Student: How does a binder cover exposed greasy side chains while satisfying the polar groups among them? That is the problem on this largely beta-strand site of a surface-adhesin protein E-like domain-containing protein from a Nitrospirota bacterium.

The target is: MTSGNDDAGLTVYVDPDTIRRKGNLVTMWQLYDYKAIQTVAGDSLLSIKRYNEYDCTEERTRMLAYTWFSGNMGSGKVVYSTPDEQQWEPVIPRSINRTLWKVACSKK

The starting nanobody is: QVQLVESGGGLVQAGGSLRLSCTASGRTSSIQVTAWFRQAPGKERDRVSAIYPMLGFTWYHDSVKGRFTISRDNAKNTVYLQMNSLKPEDTAVYYCAAKGTLSGEEEEDYDYWGQGTQVTVSS

Structure prediction before any mutation:
Amino acid sequence: MTSGNDDAGLTVYVDPDTIRRKGNLVTMWQLYDYKAIQTVAGDSLLSIKRYNEYDCTEERTRMLAYTWFSGNMGSGKVVYSTPDEQQWEPVIPRSINRTLWKVACSKK
Amino acid sequence: QVQLVESGGGLVQAGGSLRLSCTASGRTSSIQVTAWFRQAPGKERDRVSAIYPMLGFTWYHDSVKGRFTISRDNAKNTVYLQMNSLKPEDTAVYYCAAKGTLSGEEEEDYDYWGQGTQVTVSS
Repeated sequence: MTSGNDDAGLTVYVDPDTIRRKGNLVTMWQLYDYKAIQTVAGDSLLSIKRYNEYDCTEERTRMLAYTWFSGNMGSGKVVYSTPDEQQWEPVIPRSINRTLWKVACSKK
Repeated sequence: QVQLVESGGGLVQAGGSLRLSCTASGRTSSIQVTAWFRQAPGKERDRVSAIYPMLGFTWYHDSVKGRFTISRDNAKNTVYLQMNSLKPEDTAVYYCAAKGTLSGEEEEDYDYWGQGTQVTVSS
């Protein structure tokens, strides 16, 4: 379990057992957990489970799926969920995505 | 420090289209939400649309649903607002705003603001 924390009380967990590699592309599940309730467009959430794909060659990532939970650590009700993949974004230095990319791509 | 620069405003006939752009520079990795607000003369500044890249989520005010589309070009650090089927009541100064936290939907929750771009829709 790996955690990152920002000033908003966010801790980020990864599950190394979920890492799947296909060539230069790696997928991995991660969990964002907030100390304080986040209100987004009228809905309240405390955690988000994210499924990301990492490009270990071009240093970019995209989210393939996510689920919002009303409770911490993926507990409570599912508030929102989508299987829709998102655009690729660069893995910027000193970002959460950079830390997660390093975890996903470390065995490359 | 994040700087936001809007472009794409102007005069357009009712029924027409415009595309607004908001380009971010500086510590752009800190941005979690980008939104468009608008303020018509004599009215409060209202949130029109927002994009939440970490969530893969977009939000629209009911008055613009189906006509406006917010999108992001990650390579250019640019957020767009495609405005179709424009009406005279869409006339306003449009502002790009961004914040580094997820929660909060009011203008007071946004940390960074552009200078605004005028959109005028003539009948």

Tutor: Burying nonpolar surface helps, but polar groups stripped of water need new partners. All structures and shifts in binding here are computed, with no measurement to confirm them. Numbering runs sequentially along each chain, without an antibody scheme. Changed residues are the nanobody's, and their contact partners are the target's.

Student: The first trial makes M54Y and L102A. Met54, in the CDR2 loop, rests on Tyr32, while Leu102, in CDR3, lies against Tyr34, Gln38 and Val40. Do these changes damage the interface?

Tutor: Yes, predicted binding suffers badly, and no reliable pose emerges. Alanine may be too short for its patch, or tyrosine too bulky. The starting design remains the running best.

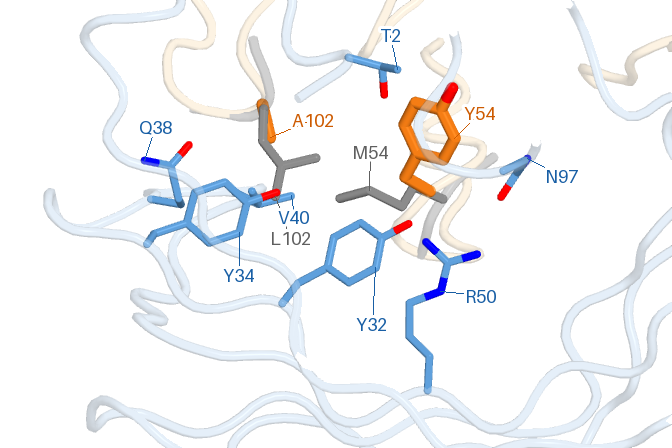
M54Y and L102A near target Tyr32, Tyr34, Gln38 and Val40, with old side chains gray, new ones orange and target residues blue. Dashes in these pictures mark polar contacts in a single prediction; only those that persist from model to model count as bonds in the text.

Student: Would S29A with L102T disrupt binding? Ser29, in CDR1, has no lasting contact, and Leu102 covers that same patch.

Tutor: Yes, modelled binding is severely disrupted, with no trustworthy pose. Threonine's short reach is the likelier cause, though neither change is tested alone.

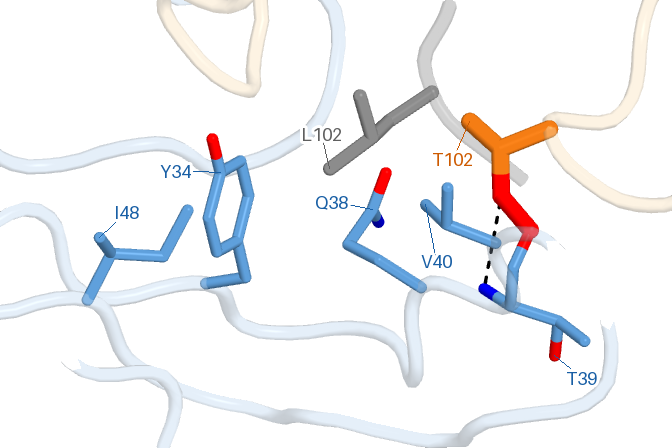
L102T beside target Tyr34, Gln38 and Val40.

Student: Next come F57H and S103R. Phe57, in CDR2, touches Val40, Ala41 and Trp68. Ser103, in CDR3, hydrogen-bonds to Gln38 and the Thr39 backbone. Does binding improve?

Tutor: No, it is predicted to decline steeply, and the placement is uncertain. Histidine may be too small and polar for that patch, and arginine could crowd the serine's spot.

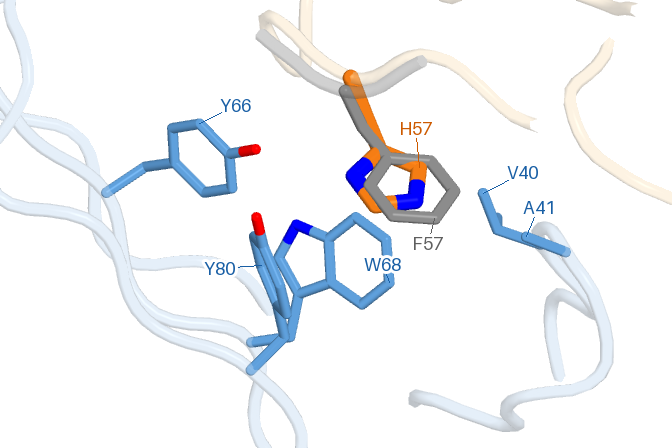
F57H beside target Val40, Ala41 and Trp68.

Student: Do L55G and F57T damage the interface? Leu55, in CDR2, shares Val40 and Trp68 with Phe57, also touches Ile48, and bonds to Tyr66 through its backbone.

Tutor: Yes, binding likely suffers greatly, and the model finds no convincing arrangement. Shrinking both side chains probably strips away the hydrophobic cover over Val40 and Trp68.

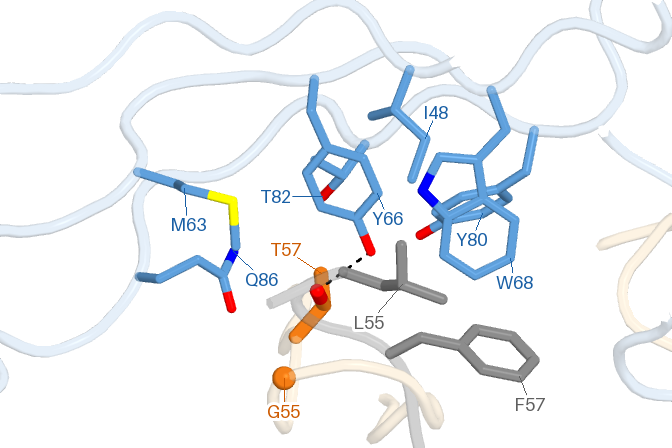
L55G and F57T near target Ile48, Tyr66 and Trp68.

Student: Would G56Q with E105D disrupt binding? Gly56, in CDR2, makes a backbone hydrogen bond to Tyr66. Glu105, in CDR3, leans on Ala41 and bonds to the backbone of Ala41 and Gly42.

Tutor: No, the pair enhances predicted binding and becomes the running best. Gln56 keeps the Tyr66 bond and adds packing against Met63 and Gln86, while Asp105 retains the glutamate's contacts. The added surface may help, as may a shorter, less floppy acid.

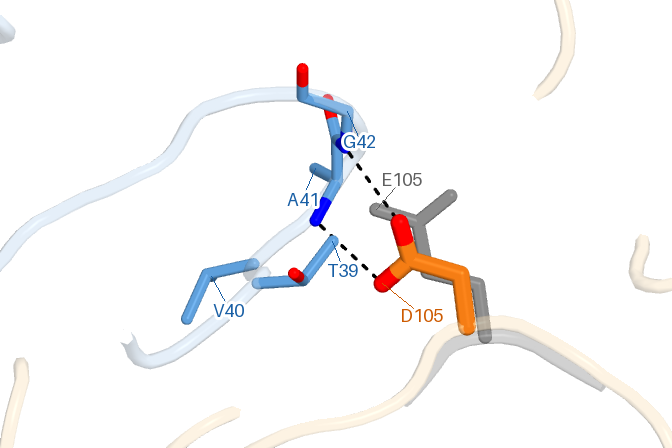
E105D beside target Ala41 and Gly42.

Student: Compared with that, do P53F and M54D improve binding? Pro53, in CDR2, has no regular partner, and Met54 originally rests on Tyr32.

Tutor: Yes, computed binding improves, and both changes carry forward. Asp54 forms a salt bridge with Arg50, a plausible source of the gain. Phe53 finds no steady partner, so contacts cannot explain any part it plays.

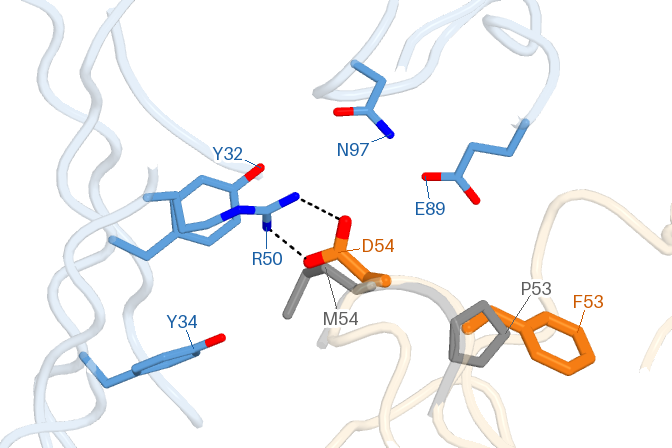
P53F and M54D near target Tyr32 and Arg50.

Student: Do L55F and G104Q damage the interface? Leu55 now touches Val40 and Trp68, and Gly104, in CDR3, pairs backbone to backbone with Thr39.

Tutor: Yes, binding likely suffers, so both are dropped. Phe55 additionally reaches Gln38, Leu45 and Ile48, and the binder gains bonds to Ala41 and Tyr66. But Gln104 only grazes Thr39, Phe57 leaves Ala41, and Leu102 loses Tyr34 and Val40. The extra bulk seems to unseat CDR3.

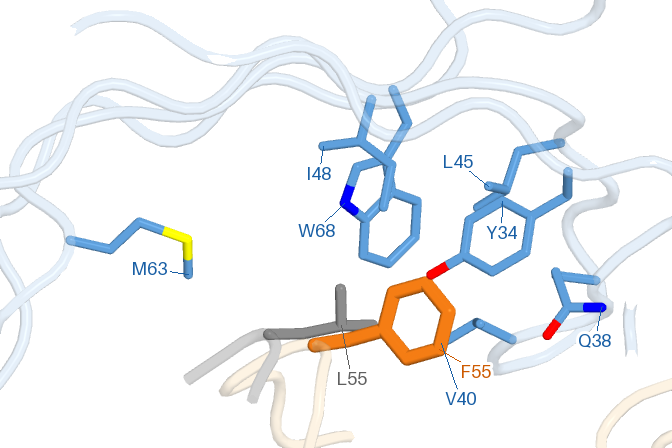
L55F among target Gln38, Val40, Leu45, Ile48 and Trp68.

Student: Would Q56I with F57L disrupt binding? In the running best, Gln56 lies against Met63 and Gln86 and bonds to the Met63 and Gln87 backbone. Phe57 meets Val40, Ala41, Trp68 and Tyr80.

Tutor: Yes, the predicted disruption is large, leaving no dependable pose. Isoleucine's side chain cannot hydrogen-bond, and leucine lacks a flat aromatic face. Either loss could matter.

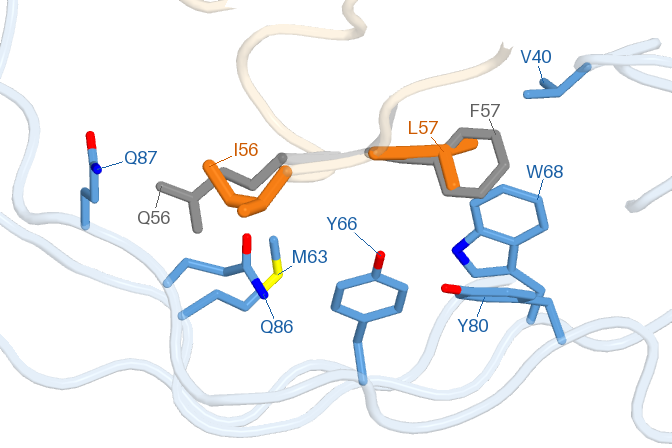
Q56I and F57L, overlaid on the earlier design's pose, near target Met63, Trp68, Tyr80 and Gln86.

Student: Does F57L with G104T improve on the running best? These replace that same ring and the glycine paired with Thr39.

Tutor: No, expected binding falls sharply, without a credible pose. Besides the missing ring, a branched threonine may hinder the close backbone approach that glycine allows.

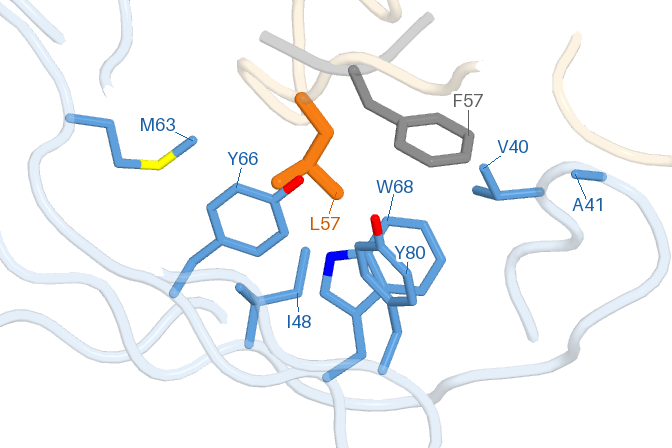
F57L near target Val40, Trp68 and Tyr80.

Student: Do S29K and L55G damage the interface? Ser29 still lacks a partner, and Leu55 covers Val40 and Trp68.

Tutor: Yes, binding likely suffers heavily, and no clear pose is found. Glycine at 55 probably leaves a hydrophobic gap and loosens the loop, although lysine may contribute.

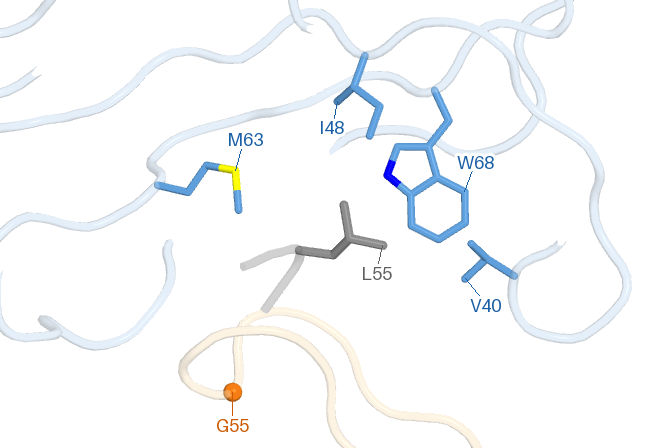
L55G, overlaid on the earlier design's pose, near target Val40 and Trp68.

Student: Would S103I with D105Q disrupt binding? Ser103 touches Gln38 and bonds to the Thr39 backbone, and Asp105 holds the Ala41 and Gly42 backbone.

Tutor: Yes, severely in the prediction, which gives no firm placement. Isoleucine has no hydroxyl, and neutral glutamine probably attracts backbone NH groups less than a carboxylate does.

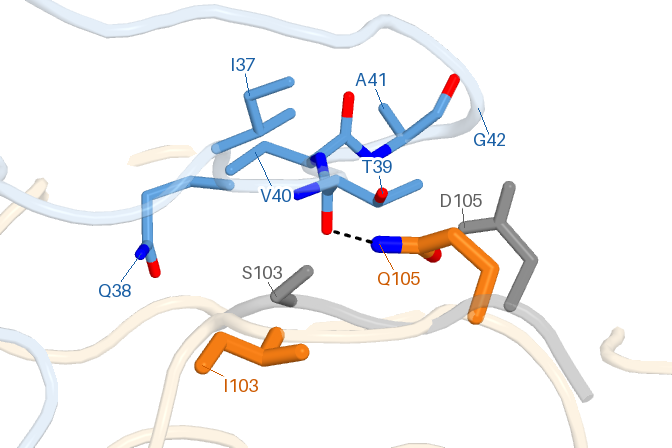
S103I and D105Q along target Gln38, Thr39, Ala41 and Gly42.

Student: Do F57L and L102S improve binding? Phe57 spans Val40, Ala41, Trp68 and Tyr80, and Leu102 spans Tyr34, Gln38 and Val40.

Tutor: No, modelled binding drops a long way, and the pose is unresolved. Both replacements are smaller and may leave gaps. Leu57 has fared badly with each companion change, which suggests the ring matters.

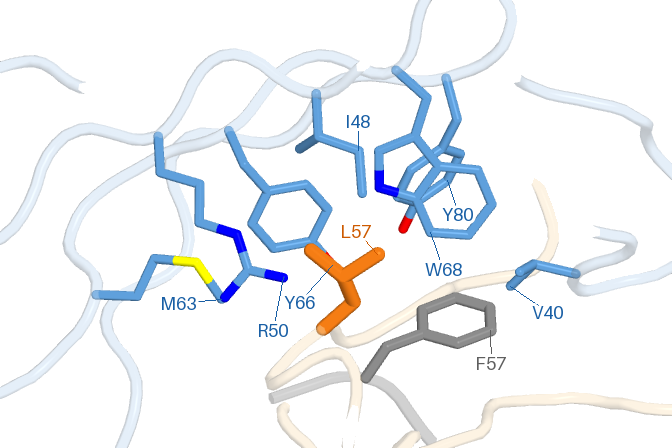
F57L near target Val40, Tyr66, Trp68 and Tyr80.

Student: Do S103T and G104Y damage the interface? Both original residues bond to the Thr39 backbone.

Tutor: Yes, binding likely suffers badly, again without a reliable pose. Threonine keeps a hydroxyl, so I suspect the bulky tyrosine more, though this stretch may have little room at either position.

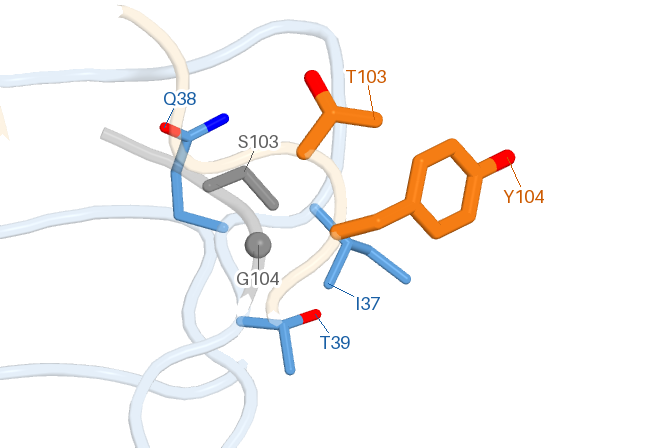
S103T and G104Y beside target Ile37, Gln38 and Thr39.

Student: Would D54N with D105E disrupt binding? Asp54 pairs with Arg50, and Asp105 with the Ala41 and Gly42 backbone.

Tutor: Yes, computed binding is much weaker. Glu105 keeps the aspartate's contacts, but Asn54 trades the salt bridge for a backbone hydrogen bond to Arg50. That points to the lost charge, without clearing the longer acid.

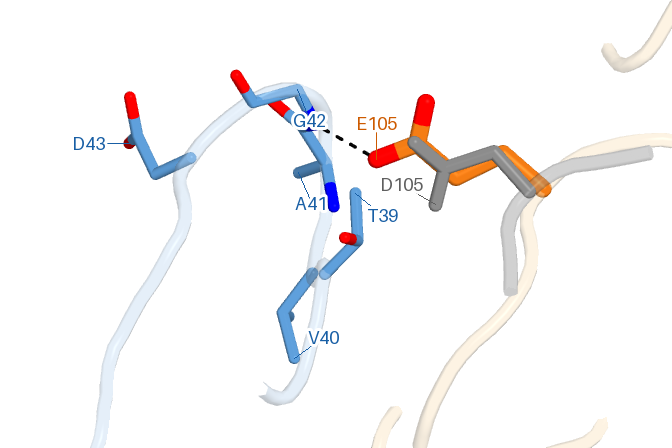
D105E beside target Ala41 and Gly42.

Student: Do F57Y and L102Q improve on the running best? Phe57 lies against Val40, Ala41, Trp68 and Tyr80, and Leu102 against Tyr34, Gln38 and Val40.

Tutor: Yes, predicted binding improves, making this the running best. Tyr57 keeps all those contacts except Ala41, Gln102 hydrogen-bonds to Tyr34 and Gln38, and Gln56 regains its backbone bond to Tyr66. Glutamine may reach polar partners that alanine, serine and threonine cannot, but the credit belongs to the pair.

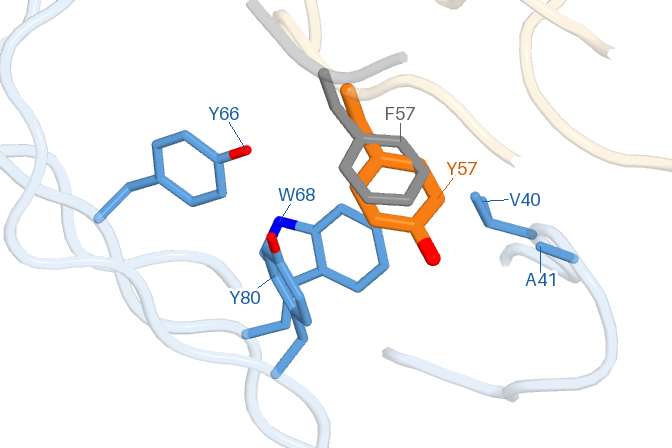
F57Y beside target Val40, Trp68 and Tyr80.

Student: Do Q56G and Q102L damage the interface? Gln56 now touches Met63 and Gln86 and bonds to Tyr66 and Glu89, while Gln102 bonds to Tyr34 and Gln38.

Tutor: Yes, binding likely suffers greatly. Leu102 recovers its old packing, but Gly56 hardly meets Met63, Tyr66 or Gln86. The binder's Leu55 and Tyr57 slip off Val40, and Asp54 sits near the like-charged Glu89. Gln56 may help hold CDR2 in place.

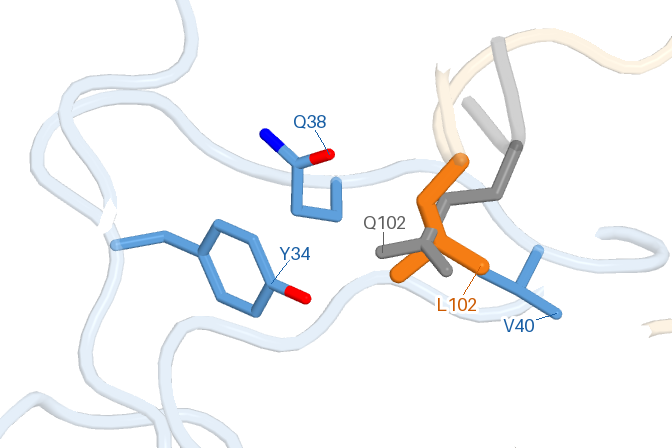
Q102L beside target Tyr34, Gln38 and Val40.

Student: Which design is best overall?

Tutor: The one carrying P53F, M54D, G56Q, F57Y, L102Q and E105D. It is predicted to bind far better than the start, with moderate confidence in its interface.

Its sequence is: QVQLVESGGGLVQAGGSLRLSCTASGRTSSIQVTAWFRQAPGKERDRVSAIYFDLQYTWYHDSVKGRFTISRDNAKNTVYLQMNSLKPEDTAVYYCAAKGTQSGDEEEDYDYWGQGTQVTVSS

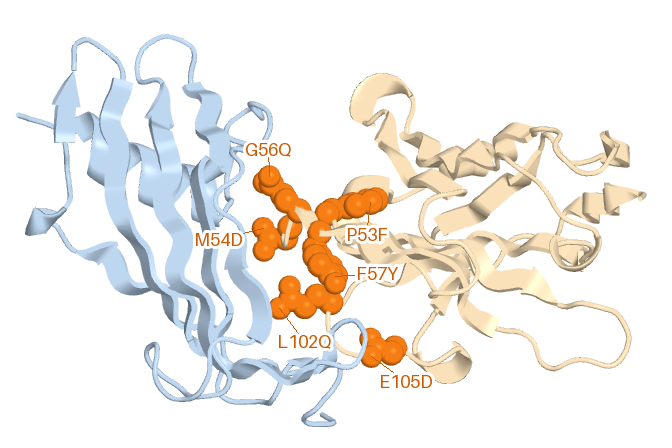
The final complex, with the target pale blue, the binder pale orange and side chains that differ from the start as orange spheres.

Student: So what does this target want from a binder?

Tutor: The predictions favor a hydrophobic center with polar edges. In CDR2, leucine at 55 and an aromatic ring at 57 cover target Val40 and Trp68, with the binder's Tyr52 on Val40 and Trp59 on Ala41. Glutamine at 56 reaches Met63, Gln86 and Glu89. Aspartate is favored at 54, although its Arg50 salt bridge is not a steady contact in the final model.

In CDR3, they favor glutamine at 102 for target Tyr34 and Gln38, serine and glycine at 103 and 104 against Thr39, and aspartate at 105 for the Ala41 and Gly42 backbone. They argue against shrinking 55, 56, 57 or 102, adding bulk at 103 or 104, and neutralizing the acids. Because the changes come in pairs, each single preference remains an inference.